Researcher: The binder, a nanobody, covers two helices and a neighbouring strand and loop of ParE, a plasmid stabilization protein from Bradyrhizobium.

Target: MAERRWRVRLGAAAEVDFANILKWTTENFGTRLSRTYRDTLVQAIGELANGPDVVVSKTPDEIMAGLRTLHVARRGRRGSHFLMYRAAPNSTIEIVRILHDRIDLQRHVPSASDESAG

Starting binder: EVQLVESGGGVVQPGGSLRLSCAASGSTFNILFMAWYRQAPGKQRELVALIFQSGNTVSADSVKGRFTISRVNAKDTVYLQMNSLRPEDTALYYCYMLQLYGGGPGEYWGQGTLVTVSS

Modeller: Every structure and outcome here is computed, with no experimental measurement behind it. Numbering runs sequentially along each chain, without an antibody scheme.

Researcher: The binder's Gln53, in CDR2, grazes the target's Glu15. How would binding shift with Q53K?

Modeller: It would probably not shift. Lysine also only brushes Glu15, forming no salt bridge despite the opposite charge. The parent sequence stays.

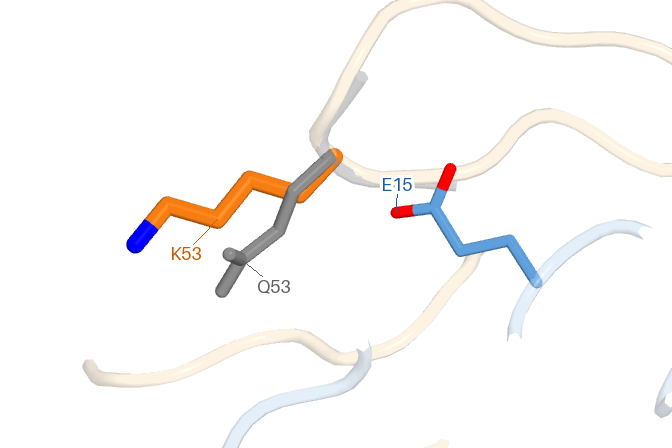
Q53K beside Glu15, with the old side chain gray, the new one orange and target residues blue. Each close-up shows one of several predicted models, with close polar atoms joined by dashes; the text counts only contacts that most of the models share.

Researcher: The binder's Ser54, next along, hydrogen-bonds to the target's Glu15. Is this binder improved by S54A?

Modeller: It appears so in the predictions. The backbones of Ala54 and Gln53 now bond to Glu15, and the binder's Asn56 rests against it. The smaller side chain may let the loop settle closer. S54A enters the parent sequence.

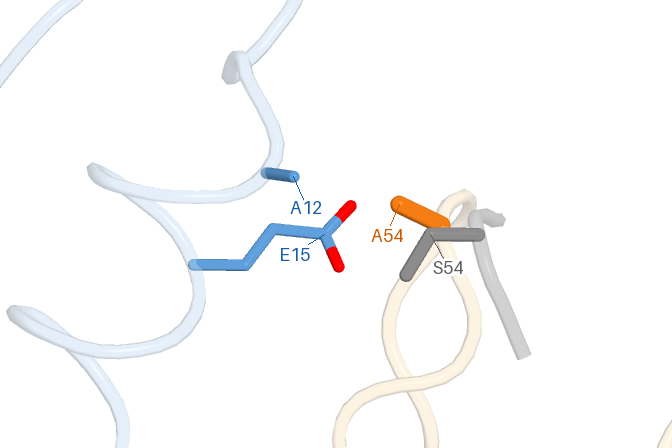
S54A with the target's Ala12 and Glu15.

Researcher: The binder's Phe33 (CDR1) lies against the target's Arg38, Val58 (CDR2) against Ala19, and Tyr101 (CDR3) skims Arg5, Gly46 and Ala49. Characterise the outcome of F33M, V58I and Y101V together.

Modeller: Impaired binding is predicted, so none is kept. Ile58 still meets Ala19, but Met33 hardly reaches Arg38 and Val101 only skims Ala49. Losing the ring at 33 may contribute, though no replacement is isolated.

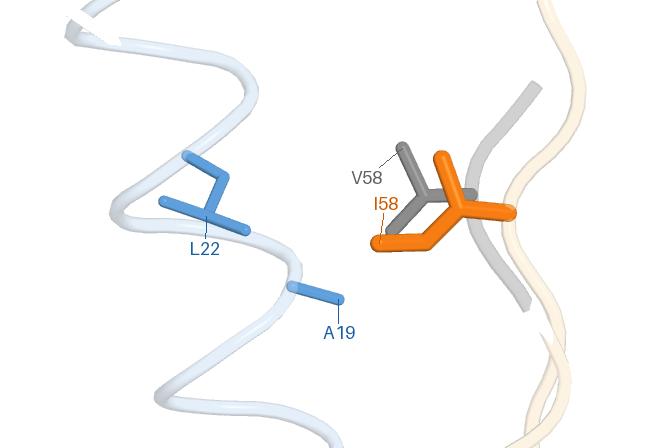
V58I with the target's Ala19 and Leu22.

Researcher: The binder's Phe29, in CDR1, rests on the target's Arg5. So if I introduce F29L, does binding go down?

Modeller: Yes, it is expected to drop. Leucine finds no lasting contact, and the binder's Asn30 loses its hydrogen bond to the target's Val8 backbone. The ring probably lies against the arginine and steadies the loop, so Phe29 stays.

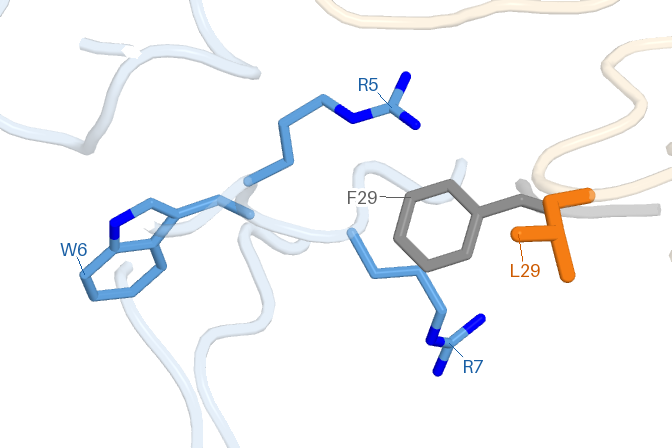
F29L with the target's Arg5, Trp6 and Arg7.

Researcher: The binder's Leu100, in CDR3, sits against the target's Val8. Evaluate L100R: better, worse or equivalent?

Modeller: A far worse binder by prediction, and it is dropped. The complex has no reliable modelled arrangement. A long, charged side chain is probably hard to accommodate on this nonpolar patch.

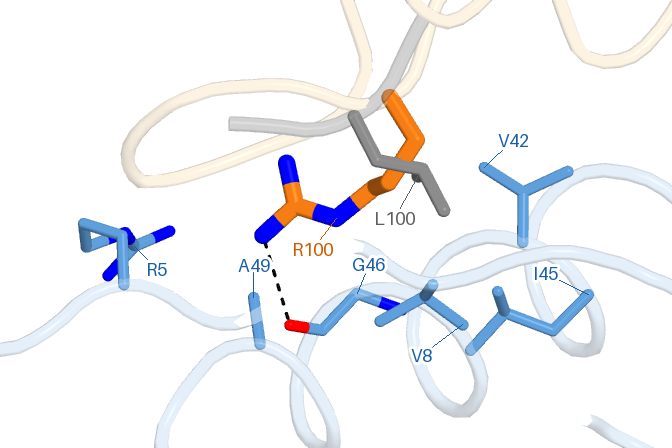
L100R with target residues including Val8, Val42 and Ile45.

Researcher: The binder's Phe29 meets the target's Arg5, Phe52 (CDR2) covers Leu10, Glu15, Phe18 and Ala19, and Leu98 (CDR3) meets Val42. Would F29M, F52Y and L98N together tighten or loosen the grip?

Modeller: Loosen it greatly, the predictions say. Met29 only grazes Arg7, Tyr52 gives up Leu10, and Asn98 scarcely reaches Val42. Packing thins at all three positions, so blame cannot be assigned. None is carried forward.

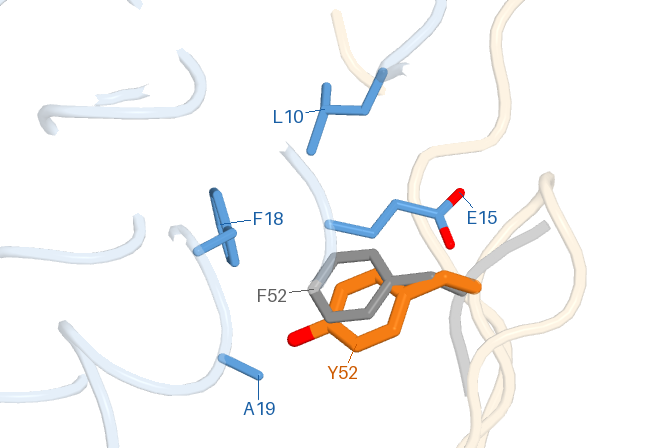
F52Y with the target's Leu10, Glu15, Phe18 and Ala19.

Researcher: The binder's Ala54 bonds to the target's Glu15 through its backbone. How would binding shift with A54D?

Modeller: It would likely weaken sharply. Aspartate puts a negative charge beside Glu15, and the binder loses Gln53's backbone bond and Asn56's packing there. Repulsion is the likely cause, and new polar contacts from the framework do not compensate. Ala54 stays.

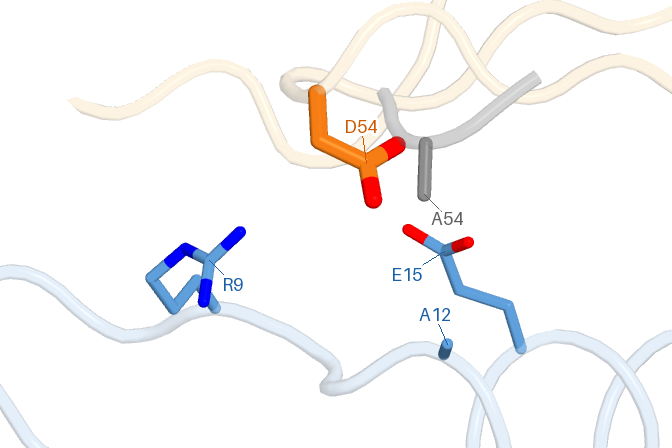
A54D with the target's Arg9, Ala12 and Glu15.

Researcher: The binder's Asn30 touches the target's Arg7 and Val8, bonding to the latter's backbone. In CDR3, Leu100 meets Val8 and Pro105 meets Val42. Is the binder improved by N30Y, L100Y and P105L together?

Modeller: It appears not; predicted binding worsens greatly, and all are dropped. No dependable placement emerges, so contacts cannot explain it. Three larger side chains may crowd the interface.

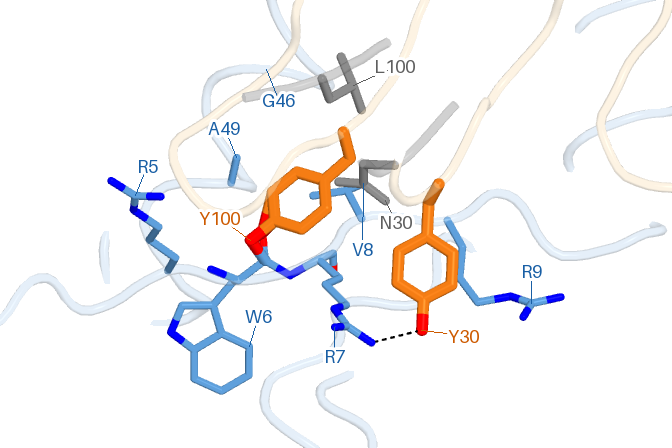
N30Y and L100Y with target residues including Arg7, Val8 and Gly46.

Researcher: The binder's Phe33 lies against the target's Arg38, Val58 against Ala19, and Gly102 (CDR3) brushes Ala49 and Asn50. Characterise the outcome of F33Y, V58L and G102R together.

Modeller: Improved binding is predicted. Tyr33 keeps a ring and hydrogen-bonds to Arg38, Leu58 reaches Lys23 as well as Ala19, and Arg102 forms a salt bridge with the target's Glu3. Any of these could help, and all three join the parent sequence.

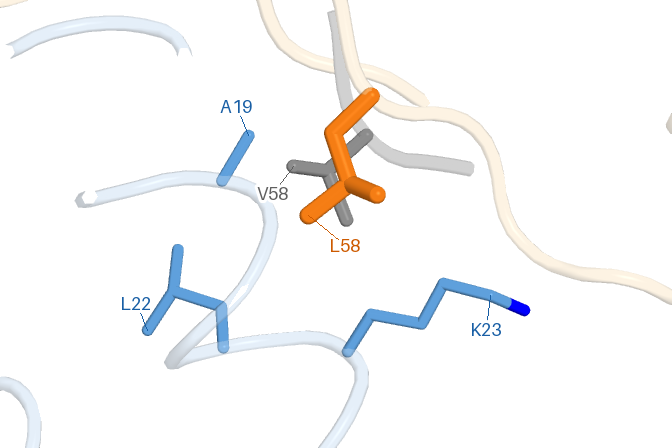
V58L with the target's Ala19, Leu22 and Lys23.

Researcher: The binder's Tyr33 now has that bond to the target's Arg38. If I introduce Y33N, does binding go down?

Modeller: Yes, the prediction is a steep drop. Asparagine can form hydrogen bonds, yet holds no stable contact here. It probably lacks the reach and broad face of an aromatic ring. Tyr33 stays.

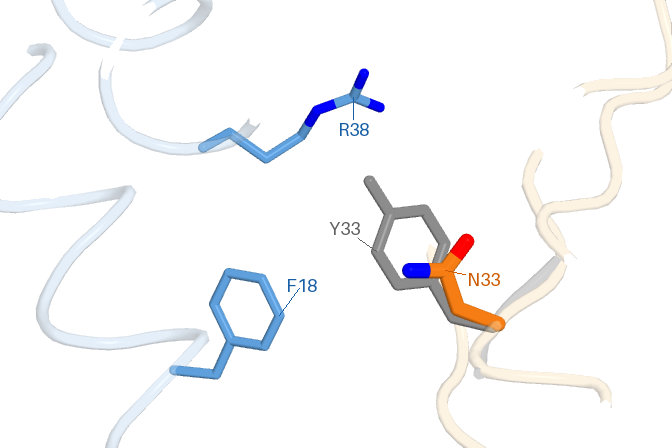
Y33N with the target's Phe18 and Arg38.

Researcher: The binder's Leu100 currently contacts the target's Val8 and Ile45. Evaluate L100V: better, worse or equivalent?

Modeller: A better binder, as modelled. Valine nestles against Val42 and Ile45, and the binder's Arg102 gains a bond to the target's Arg4 backbone. Given the arginine result at 100, this spot seems to suit a compact nonpolar side chain. L100V joins the parent sequence.

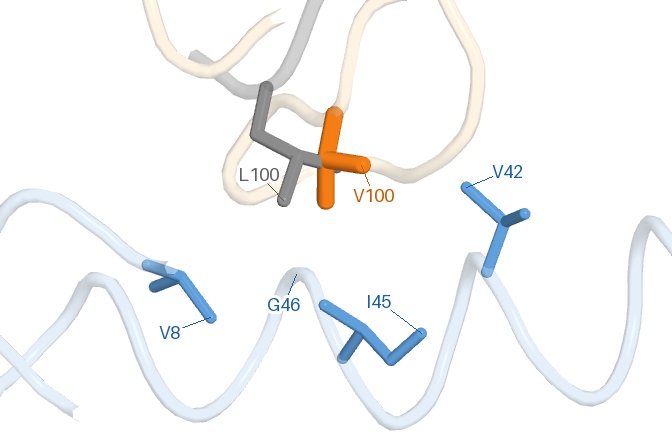
L100V with the target's Val8, Val42, Ile45 and Gly46.

Researcher: The binder's Leu98 now leans on the target's Arg38. Would L98N alone tighten or loosen the grip?

Modeller: Likely loosen it. Asn98 meets Val42 instead, the binder's Leu32 trades Phe18 for Val42 and Ile45, and the hydrogen bond to Arg38 passes from the binder's Tyr96 to Tyr37. Leucine's nonpolar bulk may keep these neighbours in position, and it stays.

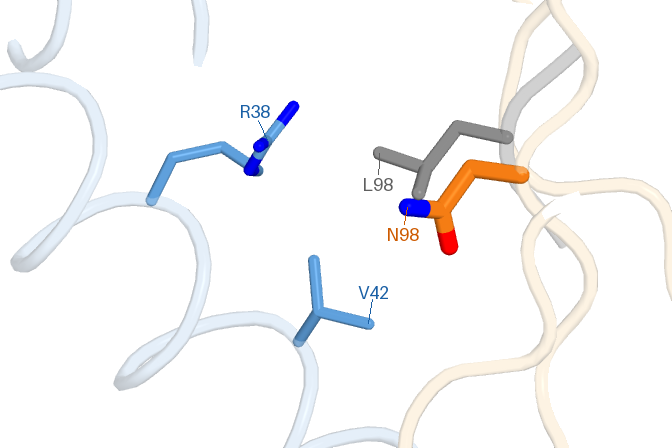
L98N with the target's Arg38 and Val42.

Researcher: The binder's Tyr101 lightly touches the target's Arg5 and Gly46. How would binding shift with Y101H?

Modeller: Probably not at all. Histidine only skims Gly46, and although the binder's Phe52 loses contact with Leu10, position 101 seems peripheral. The parent sequence is unchanged.

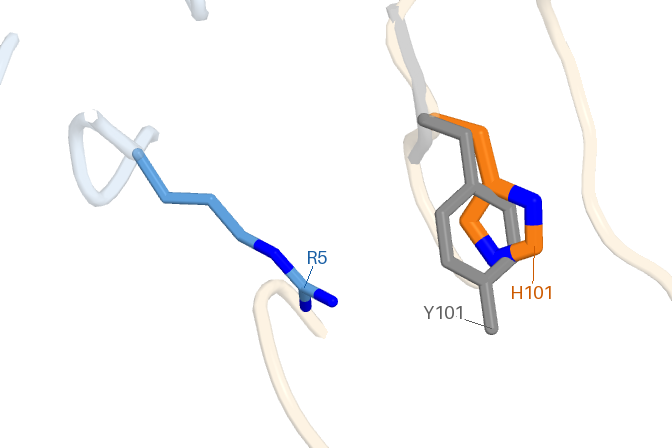
Y101H with the target's Arg5.

Researcher: Back to the binder's Leu98, against the target's Arg38. Is the binder improved by L98P?

Modeller: It appears not; predicted binding worsens. Proline just grazes Val42, the binder's Leu32 leaves Leu10 and Phe18 for Val42 and Ile45, and Tyr37 replaces Tyr33 in bonding to Arg38. The resemblance to asparagine suggests that side-chain length matters, though proline may also strain the backbone. Leu98 stays.

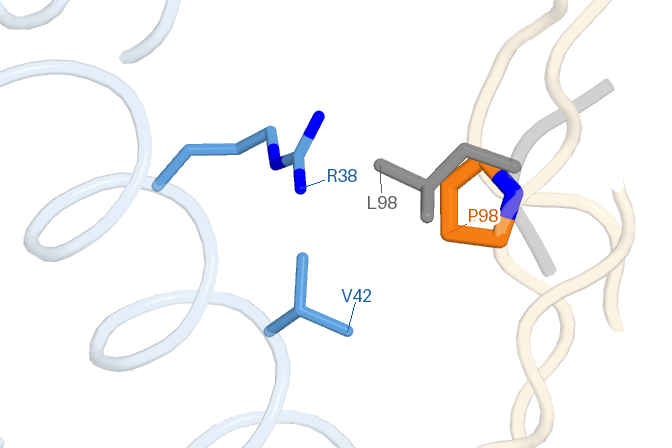
L98P with the target's Arg38 and Val42.

Researcher: The binder's Tyr96, at the base of CDR3, hydrogen-bonds to the target's Arg38. Characterise the outcome of Y96H.

Modeller: Essentially unchanged binding is predicted, and Tyr96 stays. Histidine hardly touches Arg38, Tyr33 loses its bond too, and the binder's Glu107 nears the target's like-charged Asp39. The contacts do not explain the tolerance, but those two hydrogen bonds seem dispensable.

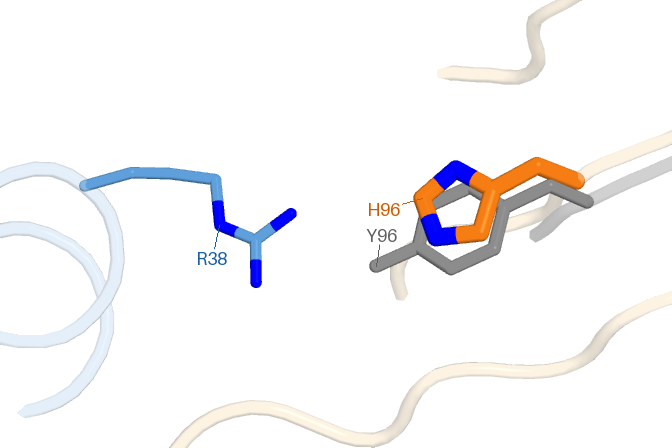
Y96H with the target's Arg38.

Researcher: The binder's Phe52 covers the target's Leu10, Glu15, Phe18 and Ala19. If I introduce F52G, does binding go down?

Modeller: Yes, it is expected to fall sharply. Glycine retains only a glancing contact with Glu15, and the binder's Leu58 loses the target's Leu22. Removing the ring probably leaves a hydrophobic gap that shifting neighbours cannot fill. Phe52 stays.

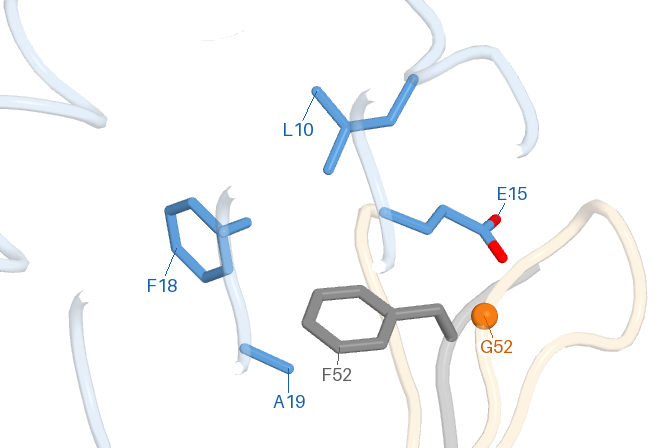
F52G with the target's Leu10, Glu15, Phe18 and Ala19.

Researcher: Which design is best overall?

Modeller: The one carrying F33Y, S54A, V58L, L100V and G102R. It is predicted to bind far better than the starting binder, with a confidently modelled interface.

Final binder: EVQLVESGGGVVQPGGSLRLSCAASGSTFNILYMAWYRQAPGKQRELVALIFQAGNTLSADSVKGRFTISRVNAKDTVYLQMNSLRPEDTALYYCYMLQVYRGGPGEYWGQGTLVTVSS

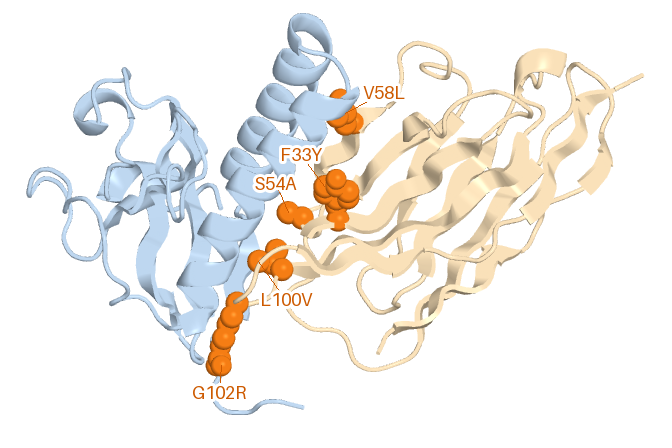
The final complex, with the target pale blue, the binder pale orange and side chains that differ from the start as orange spheres.

Researcher: What does this target want from a binder?

Modeller: The predictions favor aromatic rings at three binder positions: Phe52 over the target's Leu10, Phe18 and Ala19, Phe29 against Arg5 and Arg7, and Tyr33 beside Arg38. They favor nonpolar side chains of suitable size in CDR3, with leucine at 98 against Arg38 and compact valine at 100 against Val42 and Ile45. Near the target's Glu15, they prefer a small, uncharged residue at 54, with the loop's backbone supplying hydrogen bonds.

Leu58 and Arg102 belong to the best design, but their separate worth is unknown. Positions 53, 96 and 101 each tolerate the one replacement tried there alone. The predictions argue against negative charge beside Glu15, a long charged side chain at 100, shortening Leu98, and removing the rings at 29, 33 or 52.